# Redesigning an antibody interface against a mite COX assembly protein

The target is a COX assembly mitochondrial protein from the scabies mite, Sarcoptes scabiei.

Target sequence: MPEVINHSDDDLLHRKGDPNDRSLRRIEVNVSIAKIVRERSKNVKCAEYKKAFHQCYLDHPLQMFFMCQKESRAFRDCVEKWFFDKNFNEECKEIYLKHRSEFRKTGIPQPIDFNT

The binder is an antibody Fv with a heavy chain (HC) and a light chain (LC).

Starting design: VH: EVKLHQSGAELVNPGASVKISCKAPGYIFNTNAMEWVKQRPGHGLEWIGEINPGLGTINYNEKFKDKATFTADTSSNTAYMQLSSLTSDDSAVYYCAKDMFLYWGQGTTVTVSS VL: DIELTQSPSSMYASLGERVTITCKASQDIENQLNWFQQKPGKSPKTLIYHADKLKDGVPSRFSGSGSGQDYSLIISSLEFEDMGIYYCLQNDINPVTFGGGTKLELK

Predicted complex (target, then binder):
């Protein structure tokens, strides 16, 4: 995958402000929520395609480049499909806002779960 | 290096409209907003707004919300900006940008004739 | 809107000189500041993002520093190809805003 700006998972949440505020800073939209979309598309929406590709890799560790192209393409196509899904993107935005609100209320950091 | 490719220069009449395109690689097109910027000599740079194809959101700079209209075609990884009711003040170089302004297009010059 | 004030508006410098350009924001922008270079007739080229992170492919003589409202771009040893106009932009809160630019000319 070509480069995307890498921010640590510990820096995903914007921690200052009113727990009930729903406005988003530019980095929250373009980095934090975007990461949630990418990881959940891979691990939740495309989990079976990911498993199939991983199993092919395990079956052909020296030749995966040549032996697993079909599985790789299927996984990539699934992930790309979910990038365009408006409802999925809105769901990921709500996940972010809920975690941000909880942190602003309690001061207790909780990691965002990319597997549910 | 990521390359954003914009459509070519436009010479247009006052009162007309123009539509500028900006194509990005697919892996980056979907994950963040496409930004649009206007540059005129003596006026610096101005953010026109952005379209986020993934979130389906559009944010205009208030100054440009009656001038610019953003659309996107996800099948071609191309964003569009339409400028309407053109006047001489709309003569400028227009840029697209992506990934929080890490990558810039080559620019599209719009010239509004008399 | 967040105002960005660049200083100086223009300057002359000699090859090998250390150059510092500043950008002051009207409020805390939490390091969401980019620096970019533009040569005449050319598109912008990003140098620094997130206040102090060097974009891949940009020479290491460029660096950024600052936090809060006060930011600087530093060229440690000026080279001929560094002539052009330098801009900051704040990337924190819509609308995105730009500094007025700093024209850097060879002395």
């Amino acid at each position: 995958m070509p480069e995307v700006i890498n921010h640590s998972d510990d820096d995903l949440l914007h921690r200052k402000g009113d727990p009930n505020d729903r406005s988003l800073r530019r980095i929250e939209v373009n980095v934090s929520i975007a990461k949630i979309v990418r990881e959940r598309s891979k691990n939740v929406k495309c989990a079976e395609y990911k498993k199939a590709f991983h199993q092919c890799y395990l079956d052909h560790p020296l030749q995966m480049f040549f032996m697993c192209q079909k599985e790789s393409r299927a996984f990539r196509d699934c992930v790309e499909k979910w990038f365009f899904d408006k409802n999925f993107n809105e769901e990921c935005k709500e996940i972010y806002l809920k975690h941000r609100s909880e942190f602003r209320k309690t001061g207790i950091p909780q990691p965002i779960d990319f597997n549910t | 290096e990521v390359k954003l490719h914009q459509s070519g220069a436009e010479l247009v009449n006052p009162g007309a409209s123009v539509k500028i395109s900006c194509k990005a690689p697919g892996y980056i097109f979907n994950t963040n907003a496409m930004e649009w910027v206007k540059q005129r000599p003596g006026h610096g740079l101005e953010w026109i707004g952005e379209i986020n194809p993934g979130l389906g959101t559009i944010n205009y700079n208030e100054k440009f919300k009656d001038k610019a209209t953003f659309t996107a075609d996800t099948s071609s990884n191309t964003a569009y900006m339409q400028l309407s009711s053109l006047t001489s003040d709309d003569s400028a170089v227009y840029y697209c940008a992506k990934d929080m302004f890490l990558y810039w297009g080559q620019g599209t010059t719009v010239t509004v004739s008399s | 809107d967040i105002e960005l004030t660049q200083s100086p508006s223009s300057m002359y410098a000699s090859l090998g000189e250390r150059v510092t350009i500043t950008c002051k924001a009207s409020q805390d922008i939490e390091n969401q500041l980019n620096w970019f270079q533009q040569k005449p007739g050319k598109s912008p080229k990003t140098l620094i993002y997130h206040a102090d992170k060097l974009k891949d492919g940009v020479p290491s003589r460029f660096s950024g520093s600052g936090s809060g409202q006060d930011y600087s771009l530093i060229i440690s040893s000026l080279e001929f190809e560094d002539m052009g106009i330098y801009y900051c932009l704040q990337n924190d809160i819509n609308p995105v805003t730009f500094g007025g630019g700093t024209k850097l000319e060879l002395k």

The site spans two helical stretches, around R26 to R38 and R76 to K93, together with R25 and other loop residues toward the N terminus. Binder residues always carry HC or LC and are numbered sequentially along each chain, while unprefixed residues belong to the target.

All structures and outcomes here are computed predictions, and none is an experimental measurement. Each round mutates the template, the best design so far, and is compared with it.

## The helical face and the loops around R26

Round 1 makes HC N30->P + HC L55->F + LC E30->D + LC I93->L, and predicted binding is improved. HC L55 lay against V29 and N89, and the larger phenylalanine also reaches I33, E90 and K93. An aromatic ring suits this mix of aliphatic residues and the carbon stems of polar side chains. HC P30 keeps the asparagine's contacts with F83 and F84, and HC F29 now meets F84.

The shorter LC D30 gives up a salt bridge to R25 and a hydrogen bond to H14, while LC L93 sits more firmly against R25. LC Y49 loses I5. No single mutation can be credited, and all four enter the template.

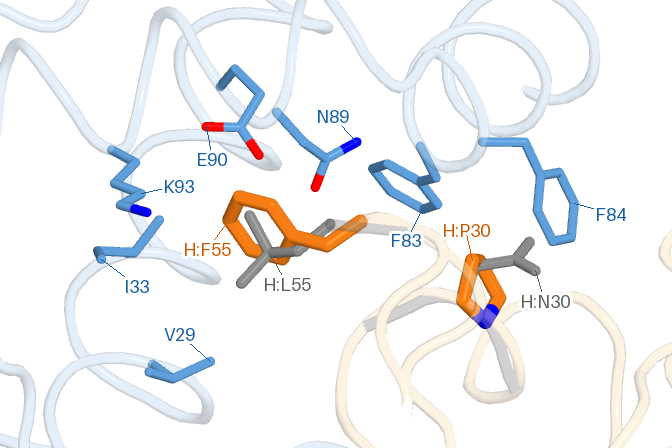
HC L55->F and HC N30->P with V29, I33, F83, F84, N89, E90 and K93, showing old side chains in gray, new ones in orange and target residues in blue. Each close-up shows one of several predicted models, with close polar atoms joined by dashes; the discussion ignores those that don't recur across predictions.

Round 2 tries HC F101->W, which is predicted to impair binding. Either ring only grazes R26, but neighboring HC M100 trades its contact with R26 for V31, and LC N91 moves against the arginine. The extra bulk may disturb the fit around R26, so the phenylalanine stays.

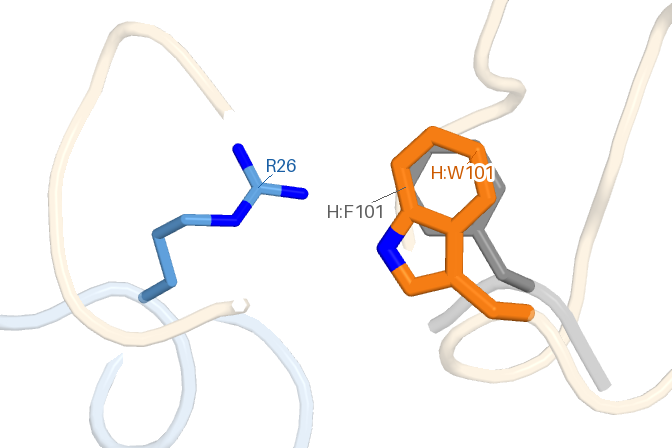
HC F101->W beside R26.

In round 3, HC A33->H + HC E50->W + HC F55->W + LC Q32->Y is far inferior by the score. The model cannot place this variant reliably, so only the old contacts offer clues. HC E50 formed a salt bridge with R26 that tryptophan cannot make. Larger rings also replace HC A33, whose backbone bonded to N30, LC Q32 beside I27, and HC F55. Lost charge pairing and crowding are both plausible causes.

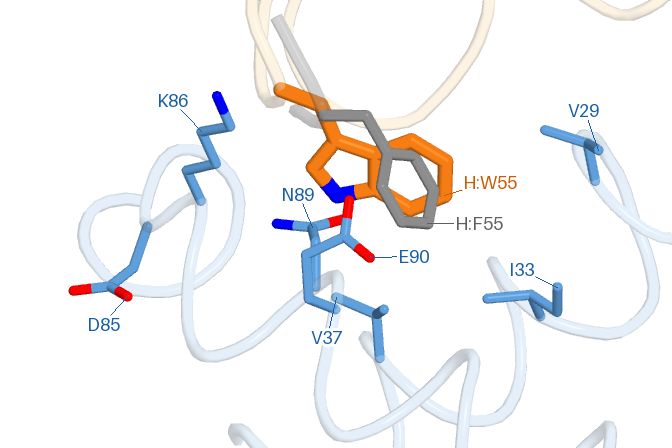
HC F55->W laid onto the template's pose, with V29, I33, V37, D85, K86, N89 and E90.

Round 4, HC F55->K + HC D99->L + HC L102->G + LC D92->Y, is computed to be strongly unfavorable. Lysine retains only N89 from the phenylalanine's broad patch. LC Y92 keeps the backbone bond to R26 but offers R25 a hydrogen bond in place of a salt bridge. HC positions 99 and 102 make little contact before or after. The pose shifts, and CDR-H1 loses contacts with N30, F83 and F84, so the damage may have several sources.

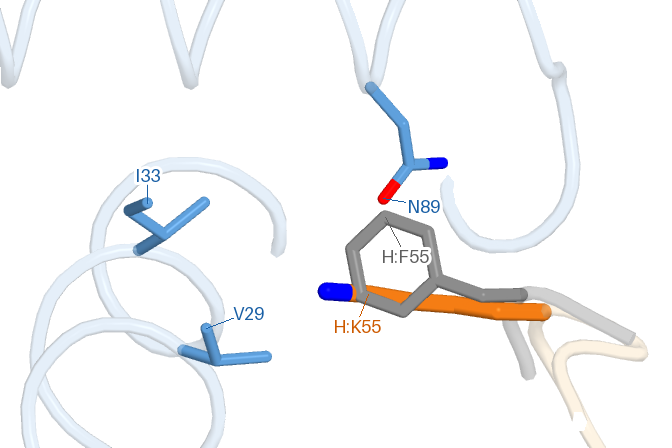
HC F55->K with V29, I33 and N89, the old binder laid onto the new pose.

With HC N32->R + HC E35->T + HC F55->H + LC N94->L in round 5, predicted binding is greatly reduced. R26 loses two polar partners, the HC E35 salt bridge and the LC N94 hydrogen bond. The antibody adopts a different pose, in which HC H55 meets N30 and A34, the LC L94 backbone bonds to L24, and HC R32 finds no lasting partner. Stripping partners from an enclosed arginine is a likely cost, though this round cannot isolate it.

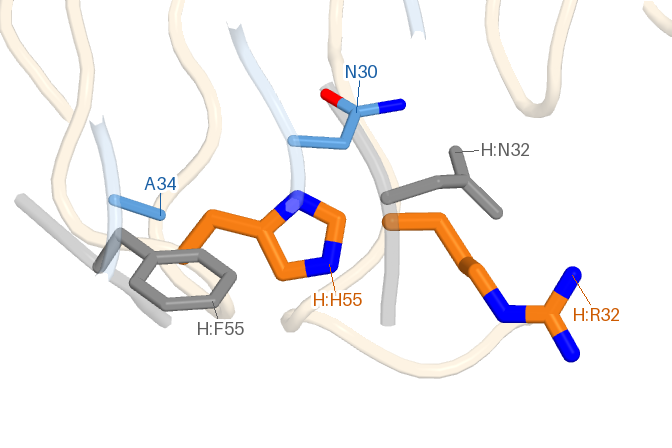
HC F55->H and HC N32->R with N30 and A34, the old binder laid onto the new pose.

## CDR-H2 and CDR-L3

Round 6 tests HC P53->V, and predicted binding is unchanged. Both residues rest against F84, suggesting that either small nonpolar side chain can serve this aromatic ring. The template keeps proline.

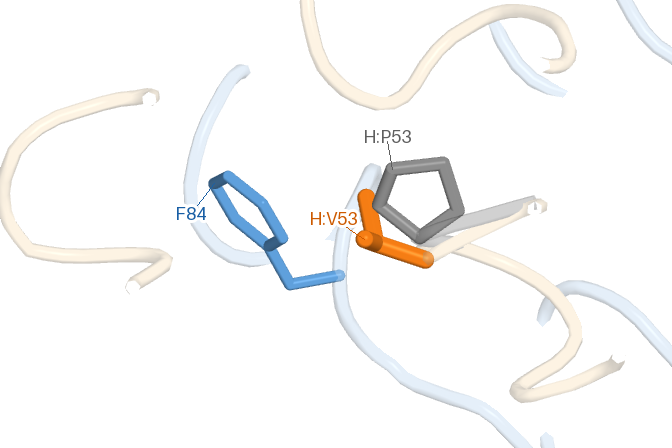
HC P53->V next to F84.

Round 7 combines HC F29->W + HC G54->A + HC F55->Y + LC N91->L and is predicted to impair binding severely. No dependable pose emerges. In the template, HC F29 touches F84, the HC G54 backbone bonds to N89, and LC N91 hydrogen-bonds to R26. Leucine cannot supply that side-chain bond, and the other three mutations add bulk near the helices, but their separate effects are unknown.

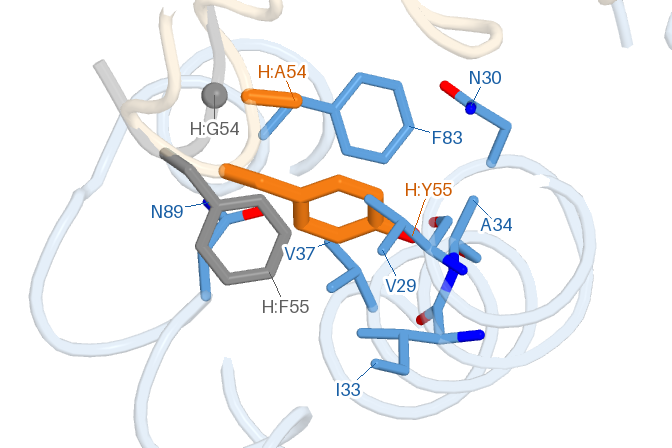
HC F55->Y and HC G54->A laid onto the template's pose, with V29, N30, I33, A34, V37, F83 and N89.

The lone mutation of round 8, LC V96->E, is computed to be highly unfavorable. Valine gave R26 a nonpolar surface to lie against, and with glutamate the model finds no trustworthy arrangement. An acid near arginine looks attractive, but HC E35 and HC E50 already pair with R26. A third carboxylate may repel them or be costly to bury.

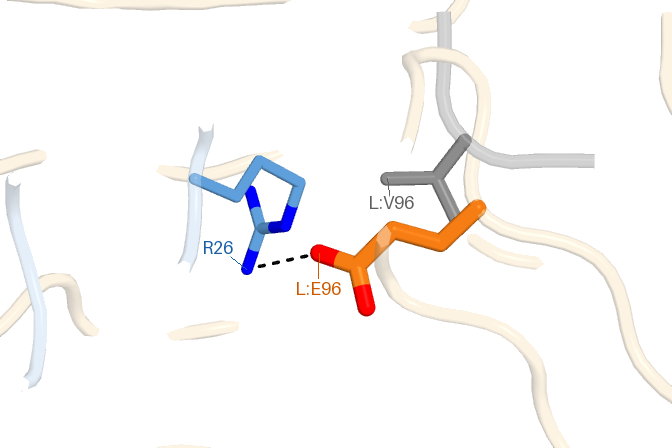
LC V96->E beside R26.

Round 9 restores a starting residue with LC L93->I, and the variant is about level by the score. Both isomers lean on R25, which suggests that this position contributed little to the gain in round 1. Leucine remains.

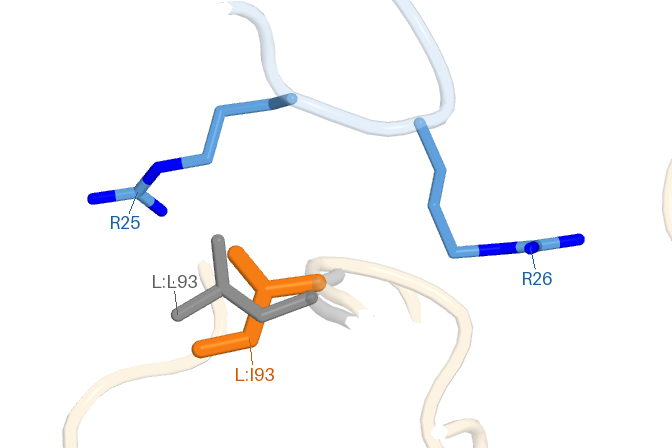
LC L93->I with R25 and R26.

After HC N52->G in round 10, predicted binding is reduced. The asparagine only brushed V29 and N30, yet without it HC T31 loses F83, HC N32 loses N30, and the backbone bond from HC A33 to N30 disappears. HC N52 probably supports the neighboring CDR-H1 loop, and it is retained.

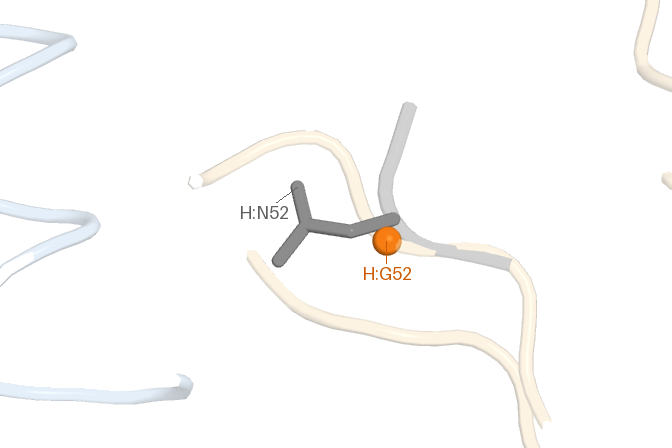
HC N52->G with the old binder laid onto the new pose and no target residue near enough to draw.

## CDR-H1 and its neighbors across the site

Round 11 removes a hydroxyl with HC Y27->F, leaving predicted binding essentially unchanged. The ring's contact moves from P2 to V4, which HC I28 also meets. One nonpolar contact with the target's tail seems about as useful as another, and tyrosine stays.

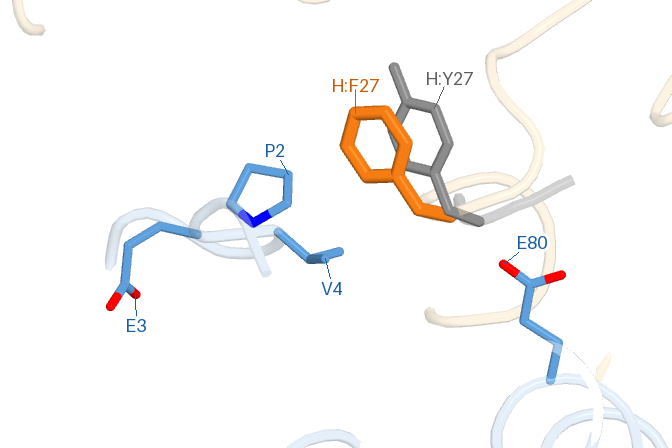
HC Y27->F with P2, E3, V4 and E80.

Round 12 introduces HC G54->A + HC F55->L + LC D92->E + LC N94->Y, a combination far inferior by the score. HC A54 lacks the glycine's backbone bond to N89. HC L55 makes such a bond and covers V29 and I33, but no longer reaches E90 or K93. LC E92 preserves the aspartate's interactions, whereas LC Y94 touches R26 without hydrogen-bonding to it. CDR-H1 again loses contacts with N30, F83 and F84, and a new salt bridge from LC D30 to R25 evidently does not compensate.

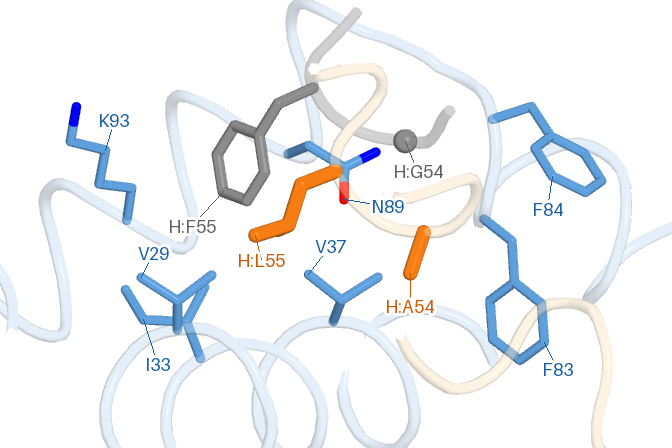
HC F55->L and HC G54->A with V29, I33, V37, F83, F84, N89 and K93.

In round 13, LC Q32->L is computed to be neutral. Leucine might seem the better match for hydrophobic I27, but glutamine already makes that contact and remains in the template.

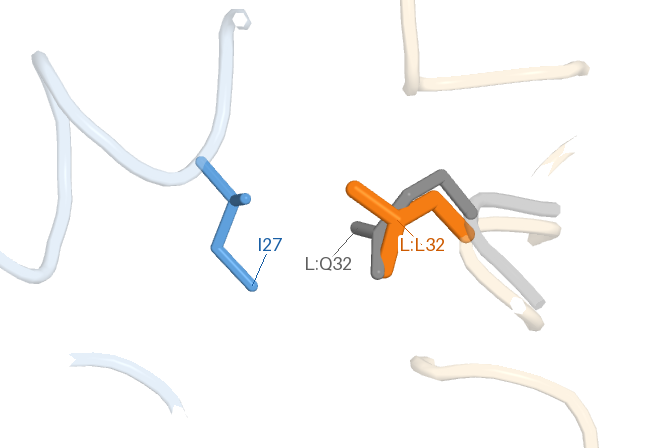
LC Q32->L against I27.

Round 14 applies HC P30->T + HC F55->M + HC D99->L + HC M100->W, and predicted binding is sharply reduced. The complex is too uncertain for new contacts to be read. HC M100 fitted among R26, I27 and N30, where a rigid indole may be too large. The rings of HC P30 and HC F55 also vanish from the helical face, so the cause remains open.

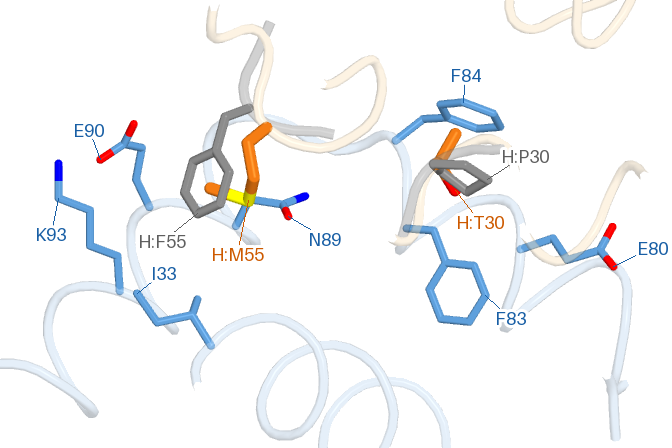
HC F55->M and HC P30->T laid onto the template's pose, with I33, E80, F83, F84, N89, E90 and K93.

Round 15 makes HC N32->P, which is predicted to improve binding. The asparagine lay against N30, whereas proline settles against F83 and F84, taking over from HC F29 and HC P30. HC T31 now touches N30 and hydrogen-bonds to it, and HC P30 lies by I5 and H7 with a backbone bond to R38. Proline stacks well on aromatic rings and restricts the backbone, so it may hold CDR-H1 in a better-fitting shape. The mutation is kept.

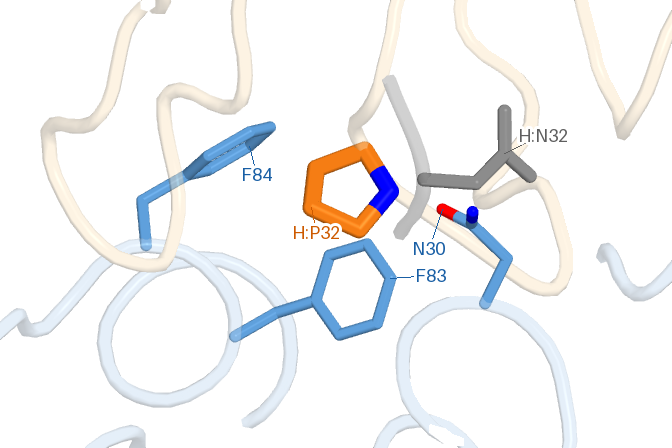
HC N32->P with N30, F83 and F84.

## What the target wants from a binder

The best design carries HC N30->P + HC N32->P + HC L55->F + LC E30->D + LC I93->L. It is far superior to the starting design by the score, and its interface is modelled with confidence.

Final design: VH: EVKLHQSGAELVNPGASVKISCKAPGYIFPTPAMEWVKQRPGHGLEWIGEINPGFGTINYNEKFKDKATFTADTSSNTAYMQLSSLTSDDSAVYYCAKDMFLYWGQGTTVTVSS VL: DIELTQSPSSMYASLGERVTITCKASQDIDNQLNWFQQKPGKSPKTLIYHADKLKDGVPSRFSGSGSGQDYSLIISSLEFEDMGIYYCLQNDLNPVTFGGGTKLELK

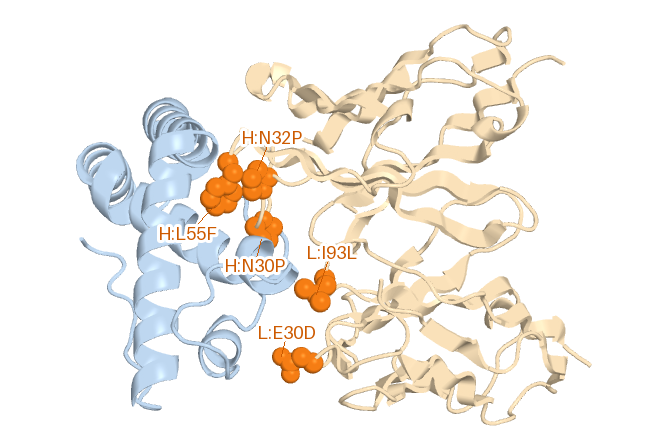
The final complex, with the target in pale blue, the binder in pale orange and side chains that differ from the start as orange spheres.

The predictions favor enclosing R26 with acids at HC E35 and HC E50, hydrogen-bonding amides at LC N91 and LC N94, and nonpolar side chains at HC M100 and LC V96. Next door, LC D92 pairs with R25 and R15 and bonds to the R26 backbone.

On the helical face, they favor compact nonpolar residues against F83 and F84, notably HC P32 with HC P53 alongside. HC G54 bonds to N89 through its backbone, and HC F55 spans V29, I33, N89, E90 and K93. The case for these two is less direct, since they were only ever changed together with other residues.

Conservative swaps appear tolerated at HC 27, HC 53, LC 32 and LC 93. The predictions argue against another acid at LC 96, tryptophan at HC 101, glycine at HC 52, and combinations that take polar partners away from R26.